# Varying a minibinder against the B5 domain of phenylalanine–tRNA ligase

The target is the B5 domain of the phenylalanine–tRNA ligase beta subunit from Cupriavidus pinatubonensis.

Target sequence: PQRRPVSLRLARAERVLGIELSSAVVADVFQRLQLPFTRSQGADGEVFEVTPPSYRFDIEIEEDLIEEVARIYGFERIAA

Starting binder, the first template: PSEKERERIKELIEEAKEVKKKGKENPDDFEEKLDELHEKVKKNIEDKDVLEVLSRIMKRAKETFRAIGDKEAKKALIEDKVGTIIFILMNLL

Folding the sequences together gives this model.
């Protein structure tokens, strides 16, 4: 059986993190982390549907994906 | 955020930086120090969505920390997880 997809709402991620995030930036984060995803437009903007690989047991809910975006986005911006 | 809320967030950032610094030197007390930080976060962060994300990060950090045996790997975890917490807090200002 496959892992259940986890949804990330772009607008919620922006609100929680206090930063402006483009779809391209978030897609880049998930591509770099090798997290398979699809994108769609929901009622409140873009939604990413992410299927974590089995070895990423630490990704179960939307907040886990928001952490991943924060971690990767911040590391690249702060470390530079 | 209000000036009072900004001041509380600034204090949390400094506490988180100290947790990161000390954990990089010696990770033995990390869980205790992270628990102390978490209590201050719960008292000082009013936005429930932000609090949920920060609390989740801290929970996972402790779980992963317990699973790691290698001290240098523990230091890397601390840098990564606490660095992420600091990043989120800084963007609330």
């Amino acid at each position: 059986p496959q892992r259940r997809p986890v949804s990330l709402r772009l607008a919620r991620a922006e609100r929680v993190l206090g930063i402006e995030l483009s779809s391209a930036v978030v897609a880049d984060v998930f591509q770099r982390l090798q997290l398979p995803f699809t994108r769609s437009q929901g009622a409140d903007g873009e939604v990413f549907e992410v299927t974590p690989p089995s070895y990423r047991f630490d990704i179960e809910i939307e907040e886990d994906l928001i952490e991943e975006v924060a971690r990767i986005y911040g590391f690249e911006r702060i470390a530079a | 955020p209000s000036e009072k809320e900004r001041e509380r967030i600034k204090e949390l950032i400094e506490e988180a930086k100290e947790v990161k610094k000390k954990g990089k030197e010696n990770p033995d007390d990390f869980e205790e120090k992270l628990d102390e930080l978490h209590e201050k976060v719960k008292k000082n962060i009013e936005d429930k969505d932000v609090l949920e994300v920060l609390s989740r990060i801290m929970k996972r950090a402790k779980e992963t920390f317990r699973a790691i045996g290698d001290k240098e790997a523990k230091k890397a975890l601390i840098e990564d997880k606490v660095g992420t917490i600091i990043f989120i807090l800084m963007n609330l200002l």

All structures and binding effects described here are computed predictions, not experimental findings.

## Step 1: I57N

With I57N, the binder's predicted hold on the target loosens. Ile57, in binder helix 3, rests against target Glu67. The asparagine variant yields no reliable pose, so the loss of useful nonpolar packing is only a possible explanation. Ile57 stays.

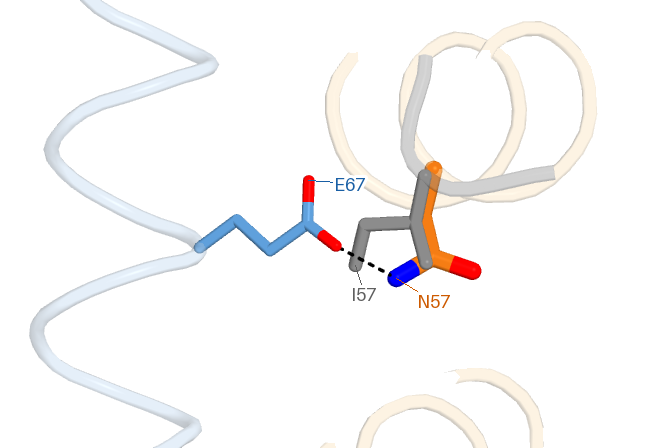
I57N beside target Glu67, with the old side chain gray, the new one orange and the target blue. In every panel, a dashed line is a polar contact in that particular model; the text counts only contacts that most of the models share.

## Step 2: N91I

As a result of N91I, predicted affinity decreases. Asn91, in binder helix 4, lies against target Ile19. A hydrophobic partner might seem suitable, but the variant cannot be placed with confidence, and no contacts explain the decline. The template is unchanged.

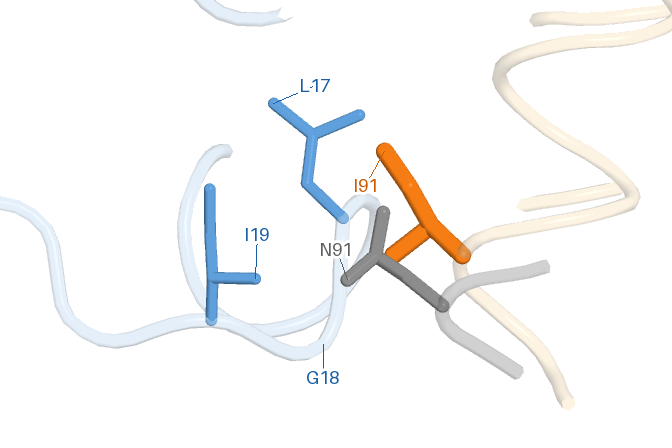
N91I near target Leu17, Gly18 and Ile19.

## Step 3: N91L

Compared with the template, N91L produces about equivalent predicted binding. Leucine reaches target Leu17 as well as Ile19, while binder Arg60 and Asp80 lose contacts elsewhere. The position may accept leucine more readily than isoleucine because it branches farther from the backbone. The mutation is not kept.

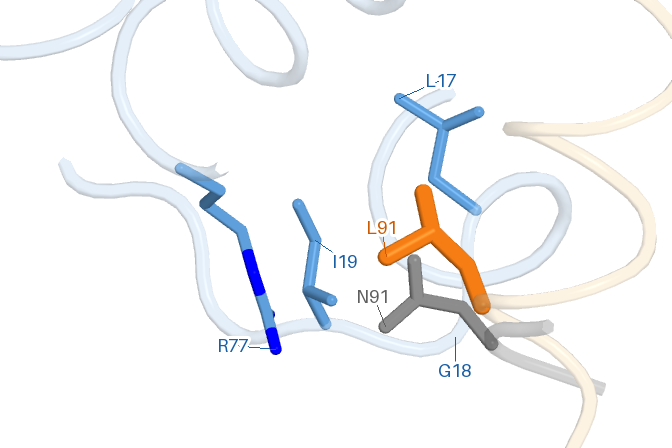
N91L with target Leu17, Gly18, Ile19 and Arg77.

## Step 4: L92Q

As for L92Q, this variant is predicted to bind more tightly. Leu92, in binder helix 4, only grazes target Val16, whereas glutamine hydrogen-bonds to that residue's backbone. The new bond probably explains the gain, though binder Asn91 also picks up target Gly18 and binder Thr84 leaves target Arg71. This becomes the template.

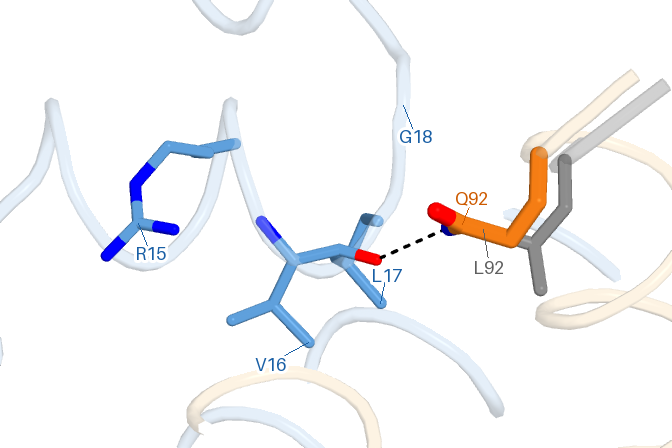
L92Q beside target Arg15, Val16, Leu17 and Gly18.

## Step 5: R60Y

With R60Y, the modelled hold is essentially unchanged. In the template, Arg60 of helix 3 forms a salt bridge with target Asp64 and a hydrogen bond to the backbone of target Asp58. Tyrosine trades both for packing against Asp58, which may compensate, though other contacts shift too. Arg60 stays.

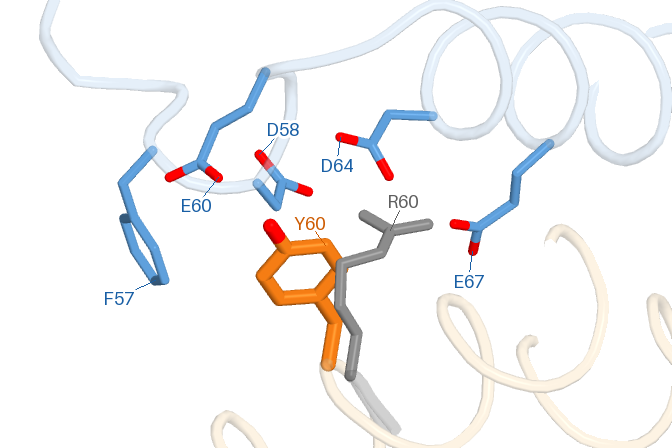
R60Y among target Phe57, Asp58, Glu60, Asp64 and Glu67.

## Step 6: Q92I

As a result of Q92I, computed affinity falls. Isoleucine cannot make the hydrogen bond to the backbone of target Val16 and, like leucine before it, hardly reaches that residue. Both comparisons suggest that the polar amide is what counts. Gln92 is retained.

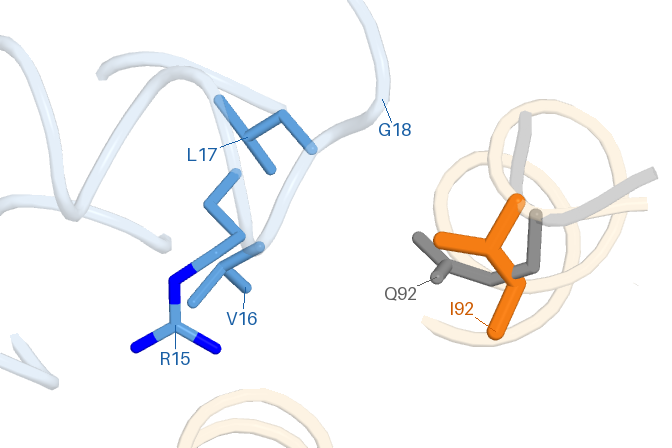
Q92I beside target Arg15, Val16, Leu17 and Gly18.

## Step 7: D49W

Relative to the template, D49W produces looser predicted binding. Asp49, in binder helix 3, forms salt bridges with target Arg12 and Arg15. Tryptophan still lies against both and adds target Val16, but the extra packing apparently cannot replace the charge pairing. Asp49 stays.

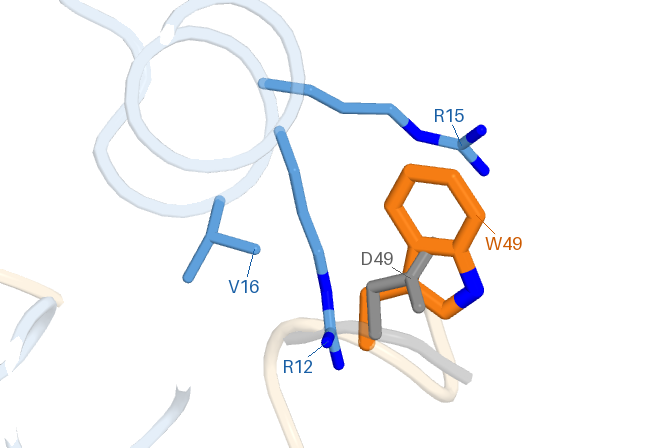
D49W with target Arg12, Arg15 and Val16.

## Step 8: K81H

In the case of K81H, the binder is expected to bind more loosely. Lys81 extends from binder helix 4 to a salt bridge with target Glu67. Histidine, shorter and mostly neutral, scarcely meets that glutamate, so reach and charge probably both matter. The mutation is dropped.

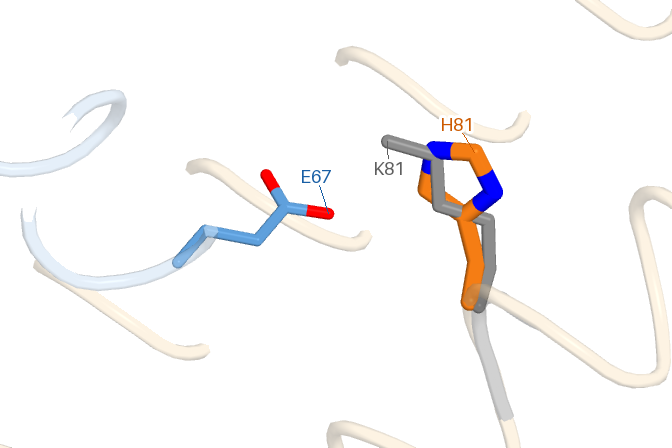
K81H opposite target Glu67.

## Step 9: E52A

With E52A, the predicted hold tightens. Glu52, in binder helix 3, pairs with target Arg12 but also sits near the negative charge of target Glu63. Alanine gives up the salt bridge and just brushes Glu63. The long acidic side chain may cost more in repulsion than it earns in attraction. E52A joins L92Q in the template.

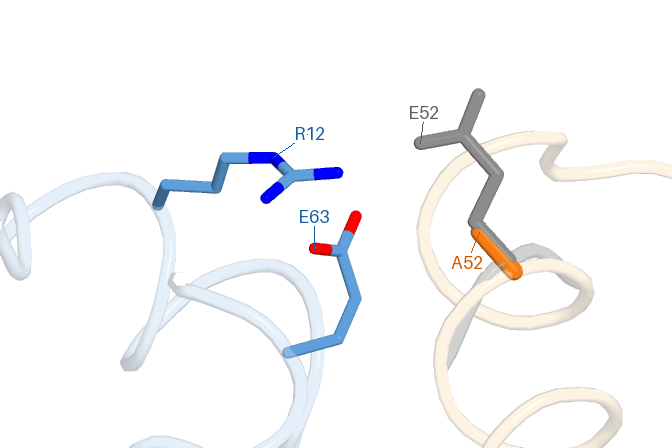
E52A near target Arg12 and Glu63.

## Step 10: D29A

After D29A, predicted affinity holds about level. This binder loop position makes no lasting contact with the target as either aspartate or alanine, which fits the neutral result. The template keeps Asp29.

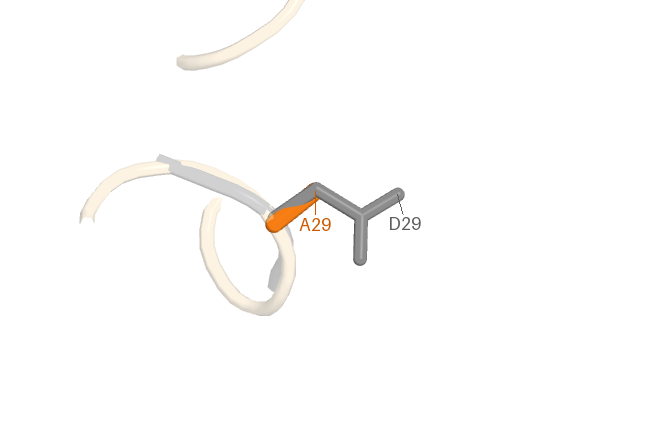
D29A, with no target residue close enough to draw.

## Step 11: N91G

Set against the template, N91G produces tighter predicted binding. Binder Asn91 rests on target Gly18 and Ile19, while glycine only skims target Leu17 and Gly18. The contacts do not explain the gain; perhaps having no side chain lets the end of helix 4 settle more easily. N91G is carried forward.

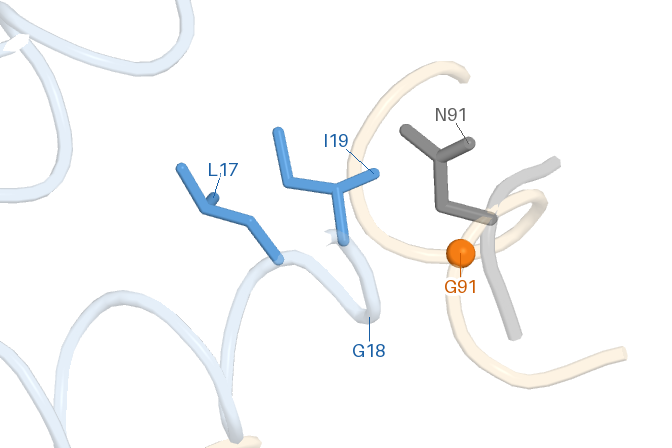
N91G beside target Leu17, Gly18 and Ile19.

## Step 12: R56Y

As for R56Y, the variant is predicted to bind far more loosely. Arg56, in binder helix 3, makes salt bridges with target Glu60 and Asp64. Tyrosine preserves the packing against target Ile61 and Glu63 and hydrogen-bonds to Asp64, but both bridges vanish. This acidic patch seems to need a positive charge here, and Arg56 stays.

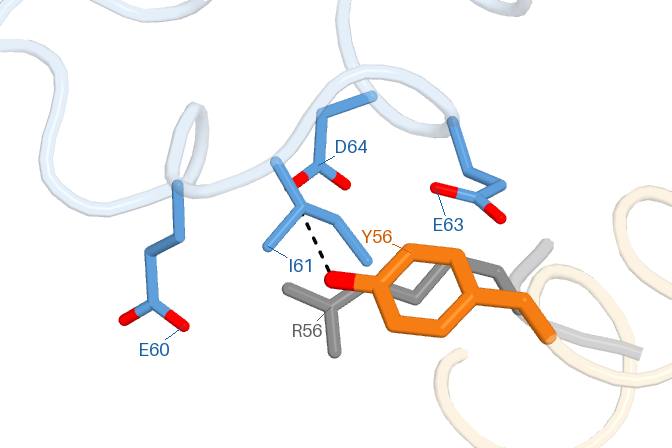
R56Y among target Glu60, Ile61, Glu63 and Asp64.

## Step 13: T84R

With T84R, the modelled hold loosens sharply. Thr84, in binder helix 4, sits against target Ala70. Arginine gains a salt bridge to target Glu67 but approaches the positive target Arg71, and neither it nor binder Ile88 now covers Ala70. Bulk and repulsion probably outweigh the new bridge. Thr84 remains.

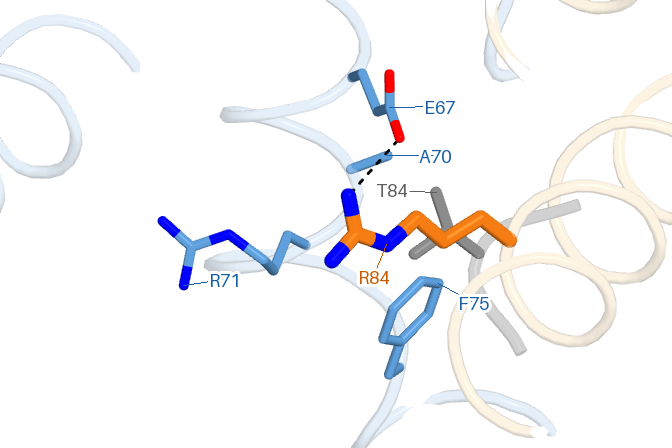
T84R with target Glu67, Ala70, Arg71 and Phe75.

## Step 14: E36K

Following E36K, computed affinity stays about the same. The position lies in binder helix 2, where neither side chain steadily engages the target, so the charge reversal probably goes unfelt. It is not adopted.

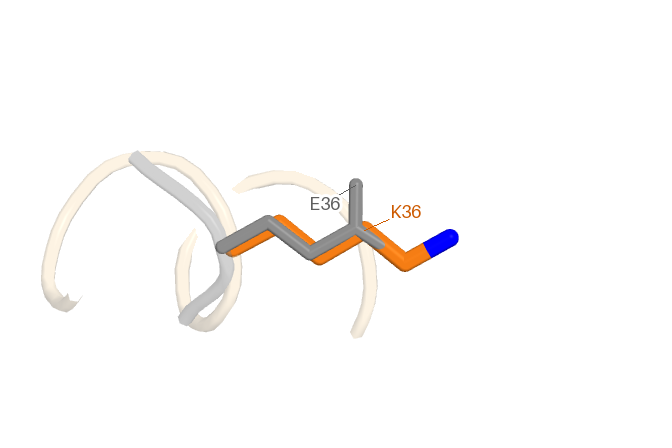
E36K, with no target residue near enough to show.

## Step 15: A52D

Compared with the template, A52D produces similar predicted binding. Like binder Ala52, aspartate touches target Glu63, and it restores both the salt bridge to target Arg12 and the like-charge encounter with Glu63. Charge alone therefore cannot explain why glutamate fares worse; the shorter acid may balance the two forces better. Ala52 stays.

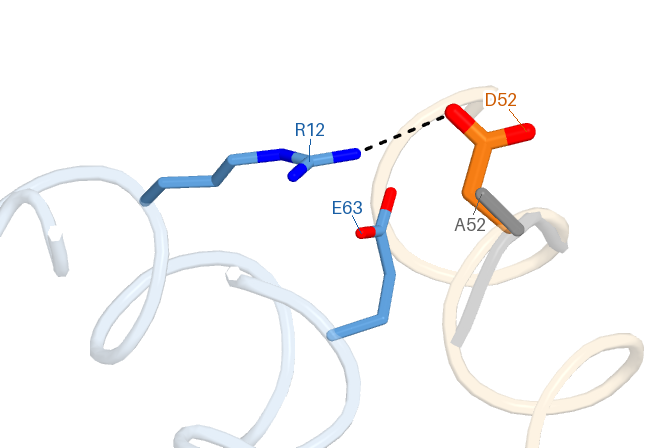
A52D near target Arg12 and Glu63.

## Step 16: I88K

In the case of I88K, the binder is expected to bind much more loosely. Ile88, in binder helix 4, nestles against target Leu17 and Ala70. No dependable pose emerges for lysine, but placing a charge on this nonpolar patch is a likely penalty. The template keeps Ile88.

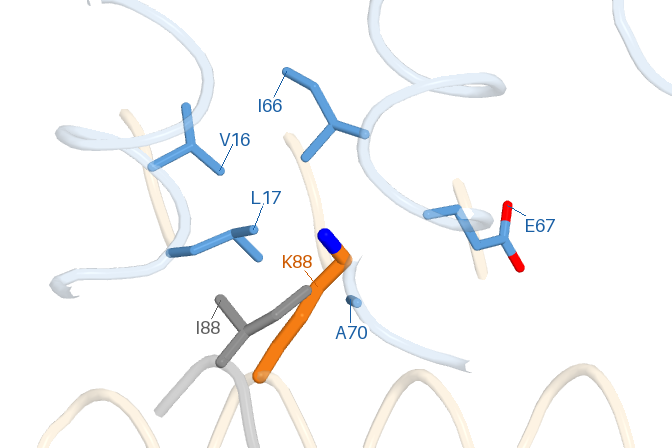
I88K among target Val16, Leu17, Ile66, Glu67 and Ala70.

## Step 17: I57E

With I57E, the predicted hold weakens greatly. Glutamate lies against target Glu67, as binder Ile57 does, and adds a backbone hydrogen bond. It also brings two negative charges together, which probably overwhelms any benefit. The mutation is discarded.

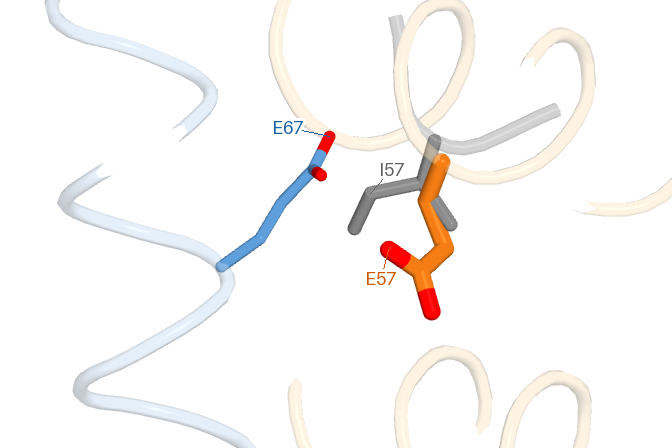
I57E beside target Glu67.

## Step 18: V53P

As a result of V53P, predicted affinity drops steeply. Val53, in binder helix 3, fits against target Val16, Glu63 and Ile66. Proline loses Ile66, and binder Asp49 and Arg56 lose some packing too. Lacking a backbone amide hydrogen, proline may distort the helix that positions all three. Val53 stays.

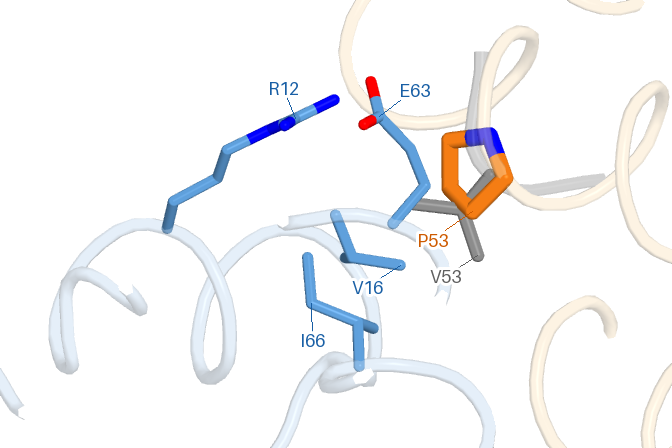
V53P with target Arg12, Val16, Glu63 and Ile66.

## Step 19: I57Y

Relative to the template, I57Y produces far looser predicted binding. Tyrosine keeps isoleucine's contact with target Glu67 and adds a backbone hydrogen bond. However, binder Lys81 loses its bridge to Glu67, and binder Ala52 and Arg56 come away from target Glu63, suggesting that the ring crowds the interface. Ile57 is retained.

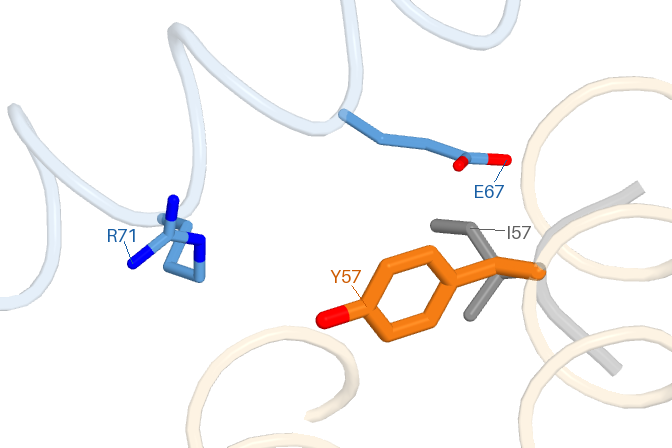
I57Y near target Glu67 and Arg71.

## What this target wants from a binder

The best design carries E52A, N91G and L92Q. It is predicted to bind far better than the start, and its interface is modelled with confidence.

Final sequence: PSEKERERIKELIEEAKEVKKKGKENPDDFEEKLDELHEKVKKNIEDKDVLAVLSRIMKRAKETFRAIGDKEAKKALIEDKVGTIIFILMGQL

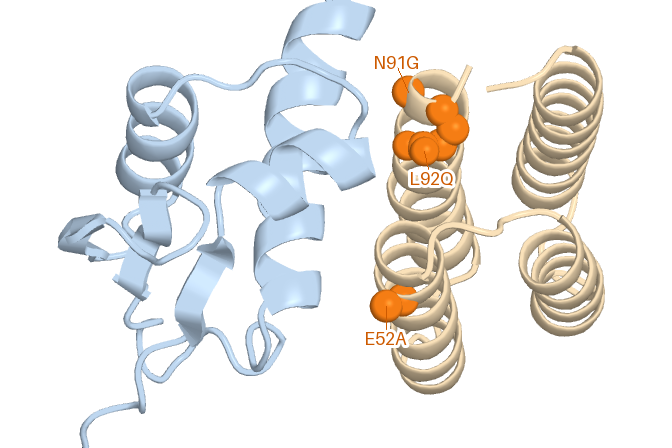
The final complex, with the target pale blue, the binder pale orange and the side chains that differ from the start as orange spheres.

The predictions favor a binder whose helices 3 and 4 provide closely fitted, largely nonpolar packing. Binder Val50 and Val53 cover target Val16, with Val53 also reaching target Ile66. Binder Thr84, Phe87 and Ile88 gather around target Ala70, although Phe87, like Val50, is untested. At binder position 57, isoleucine outperforms the polar, acidic and aromatic alternatives tried.

Around this core, the predictions favor complementary charges: binder Asp49 for target Arg12 and Arg15, binder Arg56 for target Glu60 and Asp64, and binder Lys81 for target Glu67. They also prefer a short side chain at binder position 52, glycine at 91, and glutamine at 92 to bond with the target backbone. Binder position 60 tolerates tyrosine, and the mutations at 29 and 36 make little difference.

The predictions disfavor replacing those three charged anchors with aromatic residues, putting proline at binder position 53, and introducing long charged side chains at 57, 84 or 88. An added hydrogen bond or salt bridge is no assurance of improvement when it comes with repulsion or displaces existing packing.